# Mutating an antibody Fv against a clostridial DUF1659 protein

The starting design is an antibody Fv whose heavy and light chains sit along a helix and the following loop of the target, a DUF1659 domain-containing protein from Clostridia. Every structure and binding outcome described here is computed, not measured.

Target sequence: MAVTESSKVSVLRLKFAVGETSGGDIKYKRKDIKNVKADATKEDVYAVGKALSDLLETKADVIAKVDEADLEKSM

Starting design: VH: EVKLEESGGGLVQPGGSMKLSCAASGFTFSNLNVDWVRQSPEKGLEWVAEIEGKRYKYAIHYAESVKGRFTVSRDDSKSSVYLQMNSLRAEDTGIYYCSGNAQKYWGQGTLVTVSA VL: QVVLTQSPGIMSASPGEKVTITCSASSSVVLVYWFQQKPGTSPKLWIYSVIFLMSGVPARFRGSGSGTSYSLTISRMEAEDAATYYCQQNKNNLRTFGGGTKLEIK

The predicted pose of the binder on its target:
Amino acid sequence: MAVTESSKVSVLRLKFAVGETSGGDIKYKRKDIKNVKADATKEDVYAVGKALSDLLETKADVIAKVDEADLEKSM
Amino acid sequence: EVKLEESGGGLVQPGGSMKLSCAASGFTFSNLNVDWVRQSPEKGLEWVAEIEGKRYKYAIHYAESVKGRFTVSRDDSKSSVYLQMNSLRAEDTGIYYCSGNAQKYWGQGTLVTVSA
Amino acid sequence: QVVLTQSPGIMSASPGEKVTITCSASSSVVLVYWFQQKPGTSPKLWIYSVIFLMSGVPARFRGSGSGTSYSLTISRMEAEDAATYYCQQNKNNLRTFGGGTKLEIK
Repeated sequence: MAVTESSKVSVLRLKFAVGETSGGDIKYKRKDIKNVKADATKEDVYAVGKALSDLLETKADVIAKVDEADLEKSM
Repeated sequence: EVKLEESGGGLVQPGGSMKLSCAASGFTFSNLNVDWVRQSPEKGLEWVAEIEGKRYKYAIHYAESVKGRFTVSRDDSKSSVYLQMNSLRAEDTGIYYCSGNAQKYWGQGTLVTVSA
Repeated sequence: QVVLTQSPGIMSASPGEKVTITCSASSSVVLVYWFQQKPGTSPKLWIYSVIFLMSGVPARFRGSGSGTSYSLTISRMEAEDAATYYCQQNKNNLRTFGGGTKLEIK
């Protein structure tokens, strides 16, 4: 029995520090850019994220690539 | 209201020096990334240099054609960016623009003429 | 250094015509921008990061492409679209512009 990935999605996530939680952790607002190719390199995704951030008055504090896939049995 | 205004252009001989200024208003200036871009009839638009804001640790980048001759700097207390141009050549002639936030905002430009 | 070649250098289009302007890169890039410039004015950032229209840009404009081949498309030409369009790339924090395409209305 094999397990396969399906419904693979990748997003570019920009995170903006907007305050602190009651526990002192940084509170973030997020903006996701969908339809990122799953095989895009980390370098290219970062370059796009920085370019989008550079357009803004307040720059993103974190640029991330988020990958998600469903796990399914291939029987 | 956001505004960028260039100044300091004029006539200069080859081998001479000139300093351009870019005054910004209506921005949170410490966050502002600023690019210098020049334009001539012969070459069209040409990117010259960038100085990033505080978030990116004021990083500086230059076009190869000006590296070693031009120096970009900023003074956040005066909300200003500067372009020091040394060893000027005829091909440096053009309208010099400052632009902000990934070239979203542009000044009106200042003319630099390098001619004997 | 990445060289951008725009095609055509000059073109005319009638109102309602579809317009395509191309920008070819000498090596693969990821970030491509388009600027619109009318005589006597500063350039305007028009299309950002290949596909994103700046605020106020009409929906008839579209950016597309990847790798070494990029384009700006106007689905239906309007008189106000007559201008010079420049592409720009940003690889390794070194920006270069294409030579421009002058778009005229017939």

Numbering runs sequentially along each chain, without an antibody scheme. The light chain covers the helix's mostly hydrophobic face, including target Ala47, Val48, Ala51, Leu52 and Leu55. The heavy chain also reaches Leu55, but mainly meets a charged region formed by target Lys50, Asp54, Glu57, Lys59 and Asp61.

Each candidate carries one mutation and is compared with the parent, the best design up to that point.

## Proline in place of heavy Asn33

Heavy Asn33, in CDR-H1, hydrogen-bonds to target Asp54. With proline here, the candidate comes out behind in the prediction, and no reliable binding pose emerges. Proline cannot donate that hydrogen bond and also restricts the backbone, so either effect could be responsible.

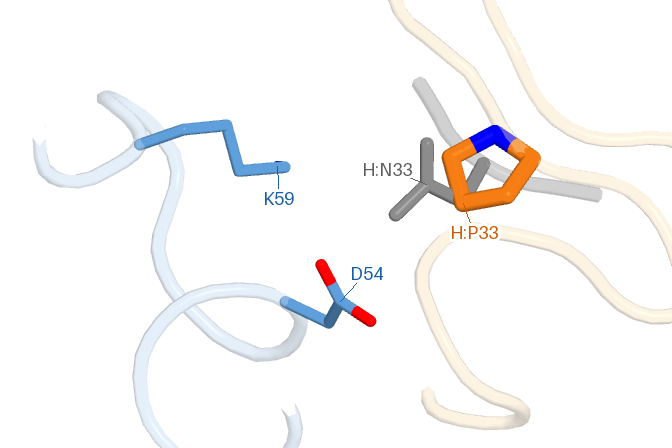
Proline in place of heavy Asn33 near target Asp54 and Lys59, with the old side chain gray, the new one orange and target residues blue. In every panel, a dashed line is a polar contact in that particular model; only those that persist from model to model count as bonds in the text.

## Tryptophan in place of light Leu31

Light Leu31, in CDR-L1, rests against target Ala47, Val48 and Ala51. Predicted affinity is lower with tryptophan, and the Fv's placement becomes uncertain. These small target side chains let the loop approach closely, probably leaving too little room for an indole ring.

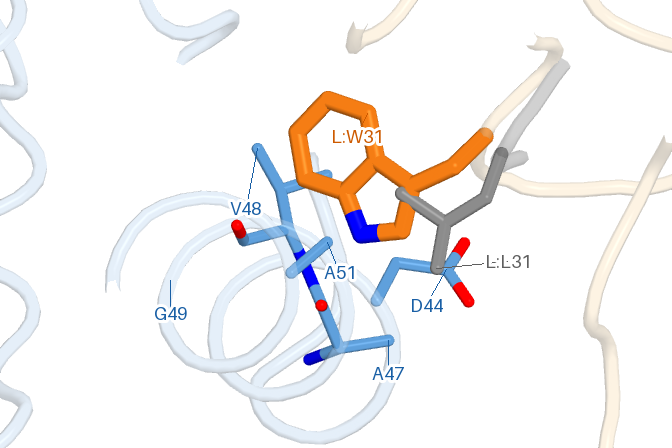
Tryptophan in place of light Leu31, overlaid on the parent's pose beside target Ala47, Val48 and Ala51.

## Isoleucine in place of light Val30

Light Val30 touches target Asp44, near the start of the helix. Isoleucine puts the candidate behind in the prediction, with no dependable pose. The mutation adds only one carbon, which may indicate a tight fit, but the contacts do not establish a cause.

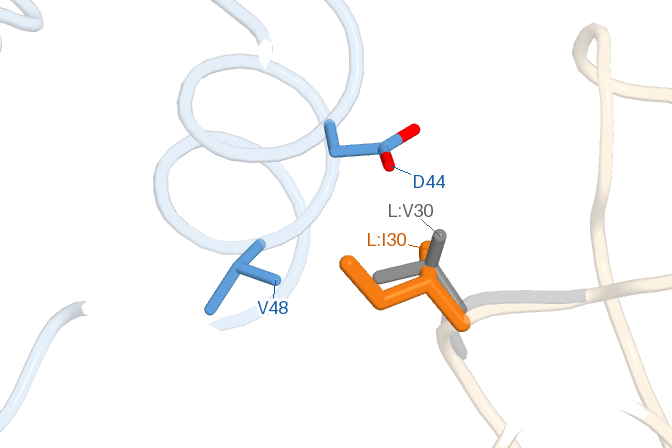
Isoleucine in place of light Val30, with target Asp44 and Val48.

## Alanine in place of heavy Asn101

In CDR-H3, heavy Asn101 lies against target Leu55 and hydrogen-bonds to target Lys59. The alanine candidate has lower predicted affinity and cannot be placed with confidence. A methyl group has neither the amide's reach nor its polarity, so both interactions probably suffer.

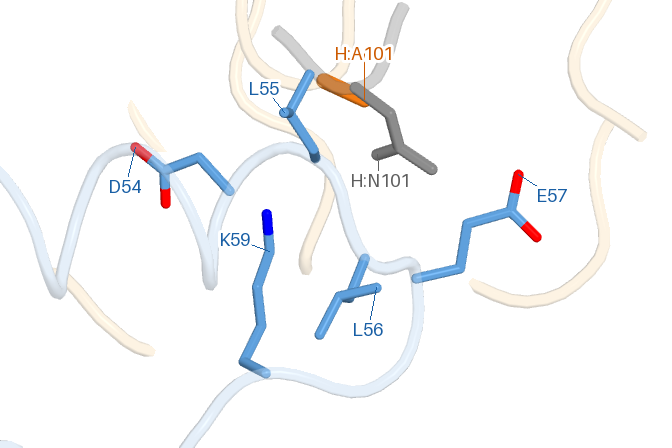
Alanine in place of heavy Asn101, with target Asp54, Leu55 and Lys59.

## Lysine in place of heavy Ala102

Heavy Ala102 sits against target Asp54 and Leu55. Lysine comes out behind in the prediction, leaving the complex poorly defined. Although a positive charge could pair with the aspartate, this position likely lacks space for such a long side chain.

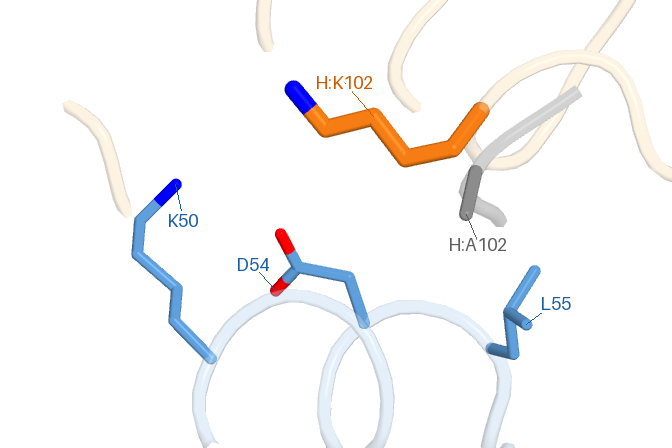
Lysine in place of heavy Ala102, with target Lys50, Asp54 and Leu55.

## Tyrosine in place of light Leu31

Tyrosine now replaces the light-chain leucine that covers target Ala47, Val48 and Ala51. Predicted affinity is lower, and no convincing pose results. Taken with tryptophan, this suggests that the patch accommodates a branched aliphatic group better than a broad, rigid ring.

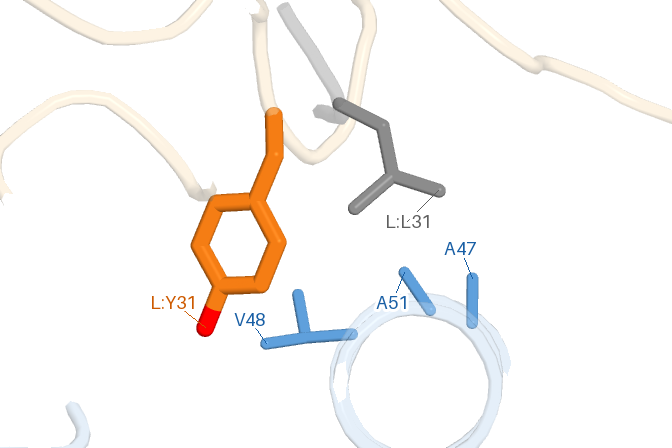
Tyrosine in place of light Leu31, overlaid on the parent's pose beside target Ala47, Val48 and Ala51.

## Aspartate in place of light Tyr48

Light Tyr48, a framework residue, lies across target Leu52 and Leu55. The aspartate candidate falls behind in the prediction and has no well-defined pose. The likely cost is twofold: the leucines lose their aromatic cover, and a charge sits beside groups that cannot solvate it.

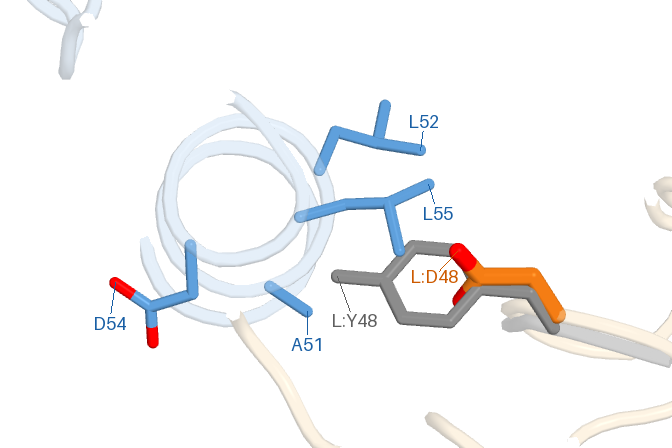
Aspartate in place of light Tyr48, overlaid on the parent's pose near target Ala51, Leu52, Asp54 and Leu55.

## Asparagine in place of heavy Leu32

Heavy Leu32, in CDR-H1, makes no consistent contact with the target. With asparagine, predicted affinity is higher, and this candidate becomes the parent.

The new amide hydrogen-bonds to target Lys59, and heavy Asn101 gains a bond to the backbone of target Leu55. Hydrogen bonds involving backbone atoms are lost from heavy Thr28, Asn31 and Arg55 to target Glu57, Lys59 and Asp61, respectively. A compact polar residue plausibly suits this charged neighborhood better than leucine, though the rearrangement prevents crediting any single bond.

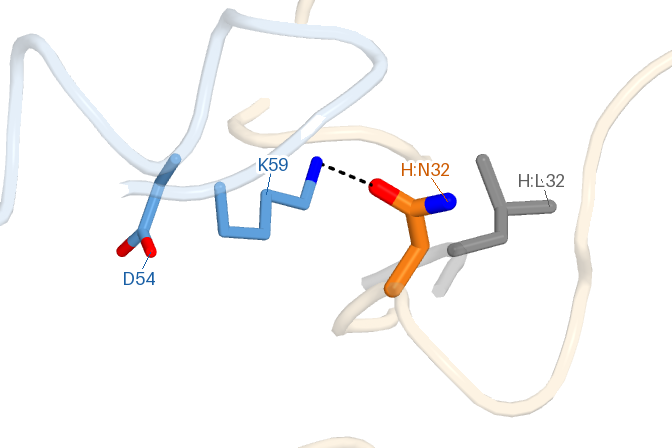
Asparagine in place of heavy Leu32, with target Asp54 and Lys59.

## Aspartate in place of light Tyr48, alongside heavy Asn32

In the new parent, light Tyr48 still covers target Leu52 and Leu55. Aspartate here comes out far behind in the prediction, again without a trustworthy pose. The heavy-chain mutation apparently cannot compensate for removing this hydrophobic contact.

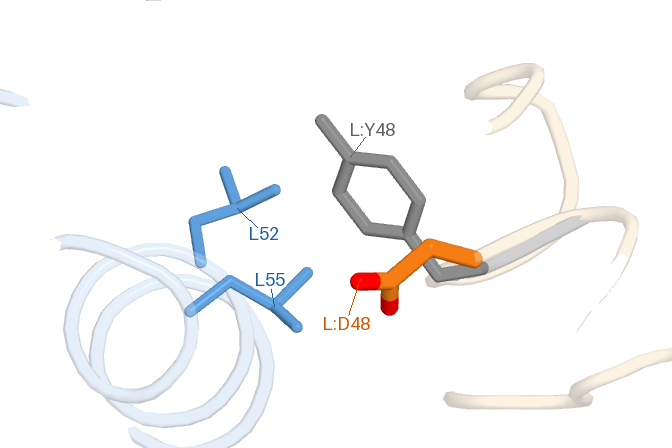
Aspartate in place of light Tyr48, overlaid on the parent's pose beside target Leu52 and Leu55.

## Lysine in place of heavy Asn32

Heavy Asn32 hydrogen-bonds to target Lys59. Predicted affinity is lower with lysine, and the binding arrangement is unresolved. The new side chain cannot accept a hydrogen bond from the target lysine, and the two positive charges may repel.

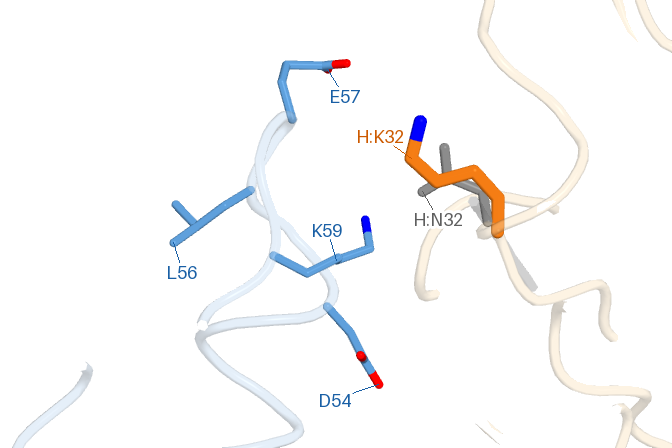
Lysine in place of heavy Asn32, with target Asp54, Glu57 and Lys59.

## Threonine in place of heavy Ala102

The small heavy Ala102 contacts both target Asp54 and Leu55. Threonine leaves the candidate behind in the prediction. It keeps only the Leu55 contact, and heavy Asn101 loses its bond to that residue's backbone. As with lysine, extra bulk may disturb the close approach of CDR-H3.

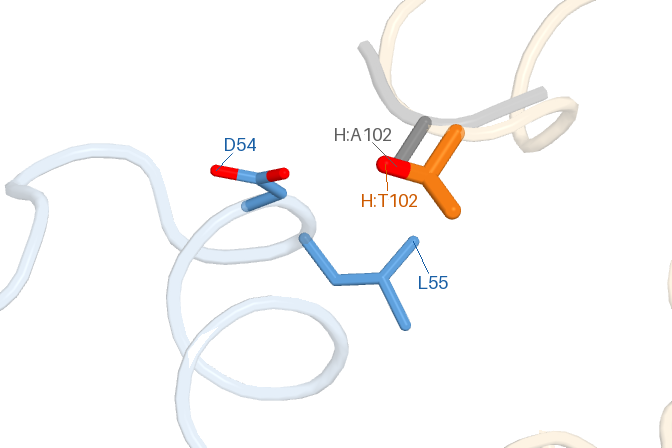
Threonine in place of heavy Ala102, with target Asp54 and Leu55.

## Valine in place of light Ser49

Light Ser49, in CDR-L2, only grazes target Ala51 and Leu52. The valine candidate comes out far ahead in the prediction and becomes the parent, retaining heavy Asn32.

Valine settles against target Leu52. Meanwhile, heavy Asn101 trades its hydrogen bond to target Lys59 for one to the backbone of target Asp54. The gain probably reflects replacing a hydroxyl beside a hydrophobic surface with a nonpolar branch large enough to reach it.

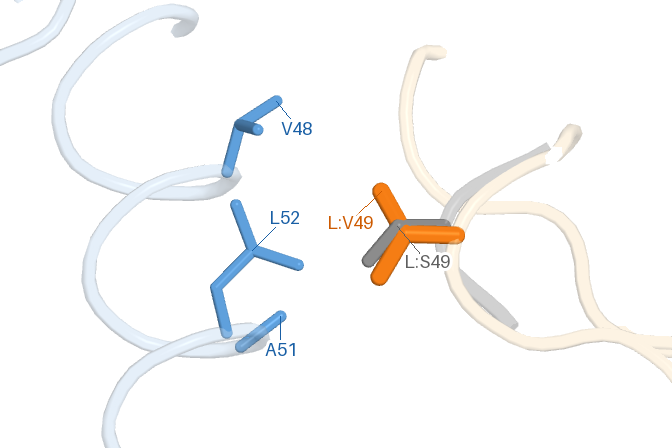
Valine in place of light Ser49, with target Val48, Ala51 and Leu52.

## Serine in place of heavy Asn32

This mutation shortens the heavy-chain side chain that hydrogen-bonds to target Lys59. Predicted affinity is about the same, so the parent keeps asparagine. Serine makes no lasting target contact, while heavy Asn101 switches from the backbone of target Asp54 back to Lys59. The bond from heavy position 32 thus seems dispensable, perhaps because another residue can supply one.

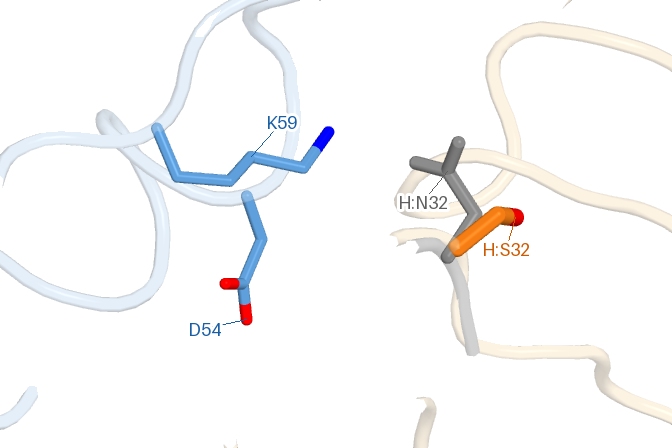
Serine in place of heavy Asn32, with target Asp54 and Lys59.

## Glutamine in place of heavy Asn101

In the parent, heavy Asn101 hydrogen-bonds to the backbone of target Asp54. Glutamine gives higher predicted affinity and is carried forward with heavy Asn32 and light Val49. It bonds to the backbone of target Leu55 and also presses against that residue. The extra methylene likely lets one side chain make both polar and nonpolar contacts in this pose.

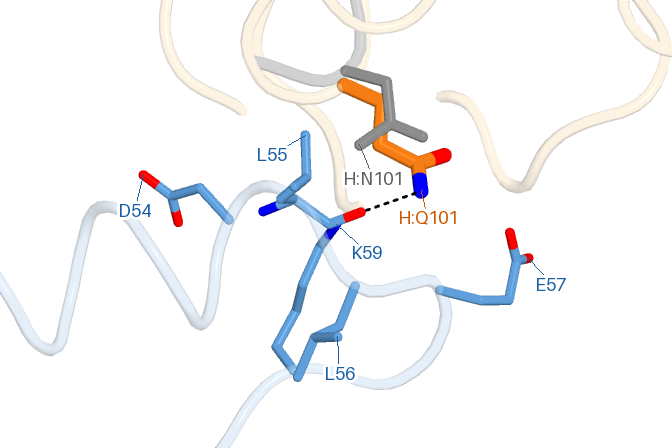
Glutamine in place of heavy Asn101, with target Asp54, Leu55 and Leu56.

## Asparagine in place of heavy Tyr56

Heavy Tyr56, in CDR-H2, leans on target Lys50. The asparagine candidate is roughly level in the prediction, and tyrosine stays. Asparagine merely brushes target Lys50 and Asp54, while heavy Glu52 no longer lies close to the like-charged Asp54. Reduced repulsion may offset lost packing, or the ring may simply contribute little.

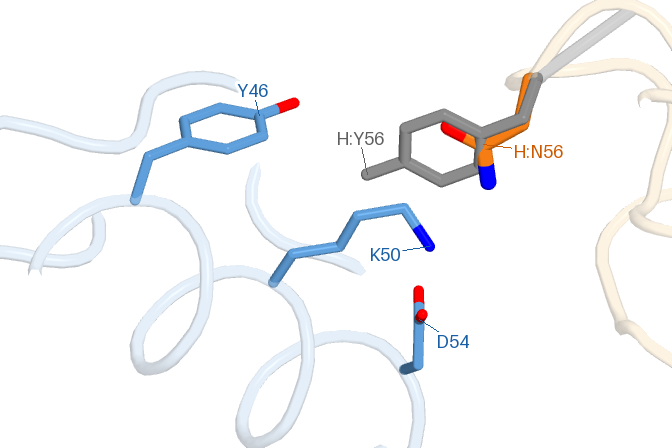
Asparagine in place of heavy Tyr56, with target Tyr46, Lys50 and Asp54.

## Leucine in place of heavy Asn32

This mutation restores the starting residue where heavy Asn32 bonds to target Lys59. The candidate comes out behind in the prediction. Leucine finds no stable partner, and heavy Thr28 loses a hydrogen bond to target Glu57, although heavy Gln101 gains contact with target Leu56. Since serine is tolerated, small size and neutral polarity may matter more here than the direct bond.

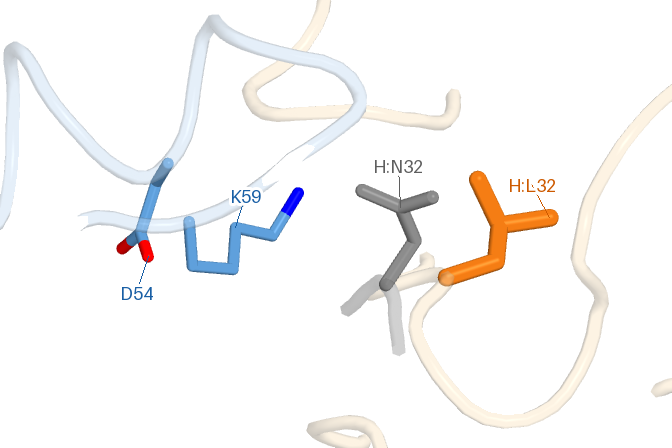
Leucine in place of heavy Asn32, with target Asp54 and Lys59.

## Tyrosine in place of light Phe52

Light Phe52, in CDR-L2, rests on target Leu52. Predicted affinity is essentially unchanged with tyrosine, so phenylalanine remains. The contact persists, suggesting that the ring does the work and the hydroxyl adds little.

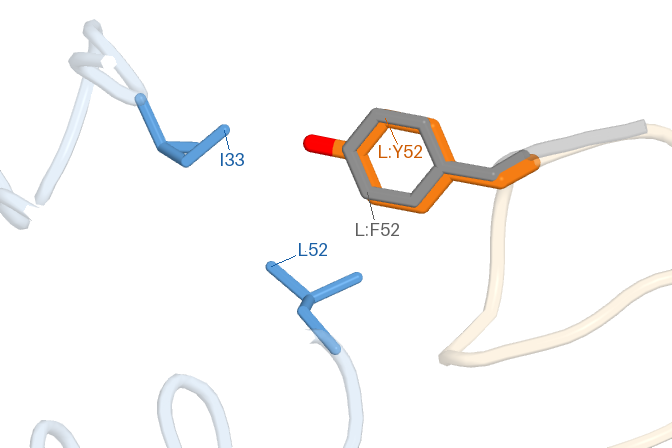
Tyrosine in place of light Phe52, with target Ile33 and Leu52.

## Leucine in place of light Tyr48

Here an aliphatic side chain replaces the light-chain ring spanning target Leu52 and Leu55. Predicted affinity is lower, and the new leucine scarcely reaches either residue. Light Phe52 gains contact with target Leu55, but heavy Lys104, light Leu31 and light Val49 lose theirs with target Leu55, Ala47 and Leu52, respectively. Hydrophobicity alone seems insufficient: the ring's reach and shape probably support the surrounding packing.

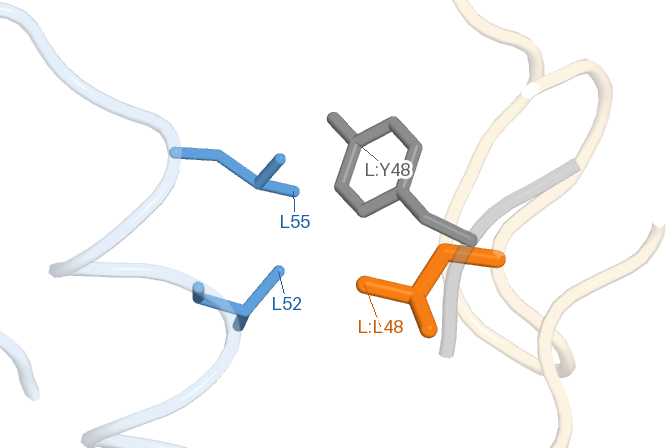
Leucine in place of light Tyr48, with target Leu52 and Leu55.

## The final design

The best design overall has asparagine in place of heavy Leu32, valine in place of light Ser49 and glutamine in place of heavy Asn101. Its predicted affinity is far higher than the starting design's, and its interface is modelled with confidence.

Final design: VH: EVKLEESGGGLVQPGGSMKLSCAASGFTFSNNNVDWVRQSPEKGLEWVAEIEGKRYKYAIHYAESVKGRFTVSRDDSKSSVYLQMNSLRAEDTGIYYCSGQAQKYWGQGTLVTVSA VL: QVVLTQSPGIMSASPGEKVTITCSASSSVVLVYWFQQKPGTSPKLWIYVVIFLMSGVPARFRGSGSGTSYSLTISRMEAEDAATYYCQQNKNNLRTFGGGTKLEIK

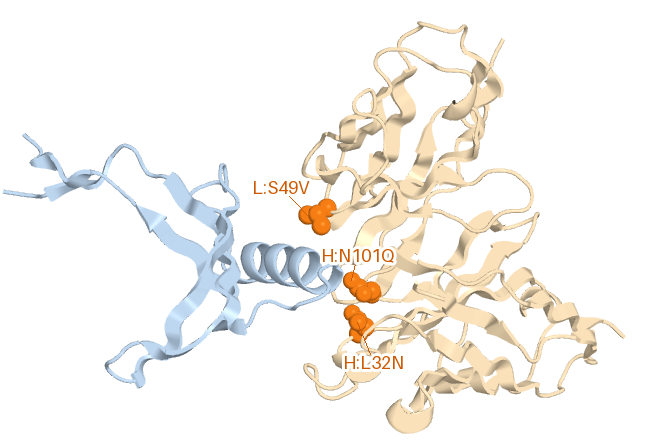
The whole final complex, with the target pale blue, the binder pale orange and side chains that differ from the start as orange spheres.

## What this target wants from a binder

The predictions favor closely fitted hydrophobic cover over target Leu52 and Leu55. Light Tyr48 spans both, while valine at light 49 and either phenylalanine or tyrosine at light 52 meet Leu52. Light Met54 and heavy Lys104 also touch Leu55, though neither is tested by mutation. Toward the start of the helix, the preferred residues are the modest aliphatics light Val30 and Leu31.

Where the helix turns into a loop, the predictions favor glutamine at heavy 101 to reach the target backbone, alanine at heavy 102, and a small neutral polar residue at heavy 32. Heavy Thr28, Glu52 and Arg55 add untested polar contacts to target Glu57, Lys50 and the Ala60 backbone, respectively. Heavy 56 accepts tyrosine or asparagine.

The mutations to avoid, by the same predictions, are aspartate or leucine at light 48, large rings at light 31, and added bulk at light 30 or heavy 102. Proline at heavy 33, alanine at heavy 101, and lysine or leucine at heavy 32 are likewise disfavored.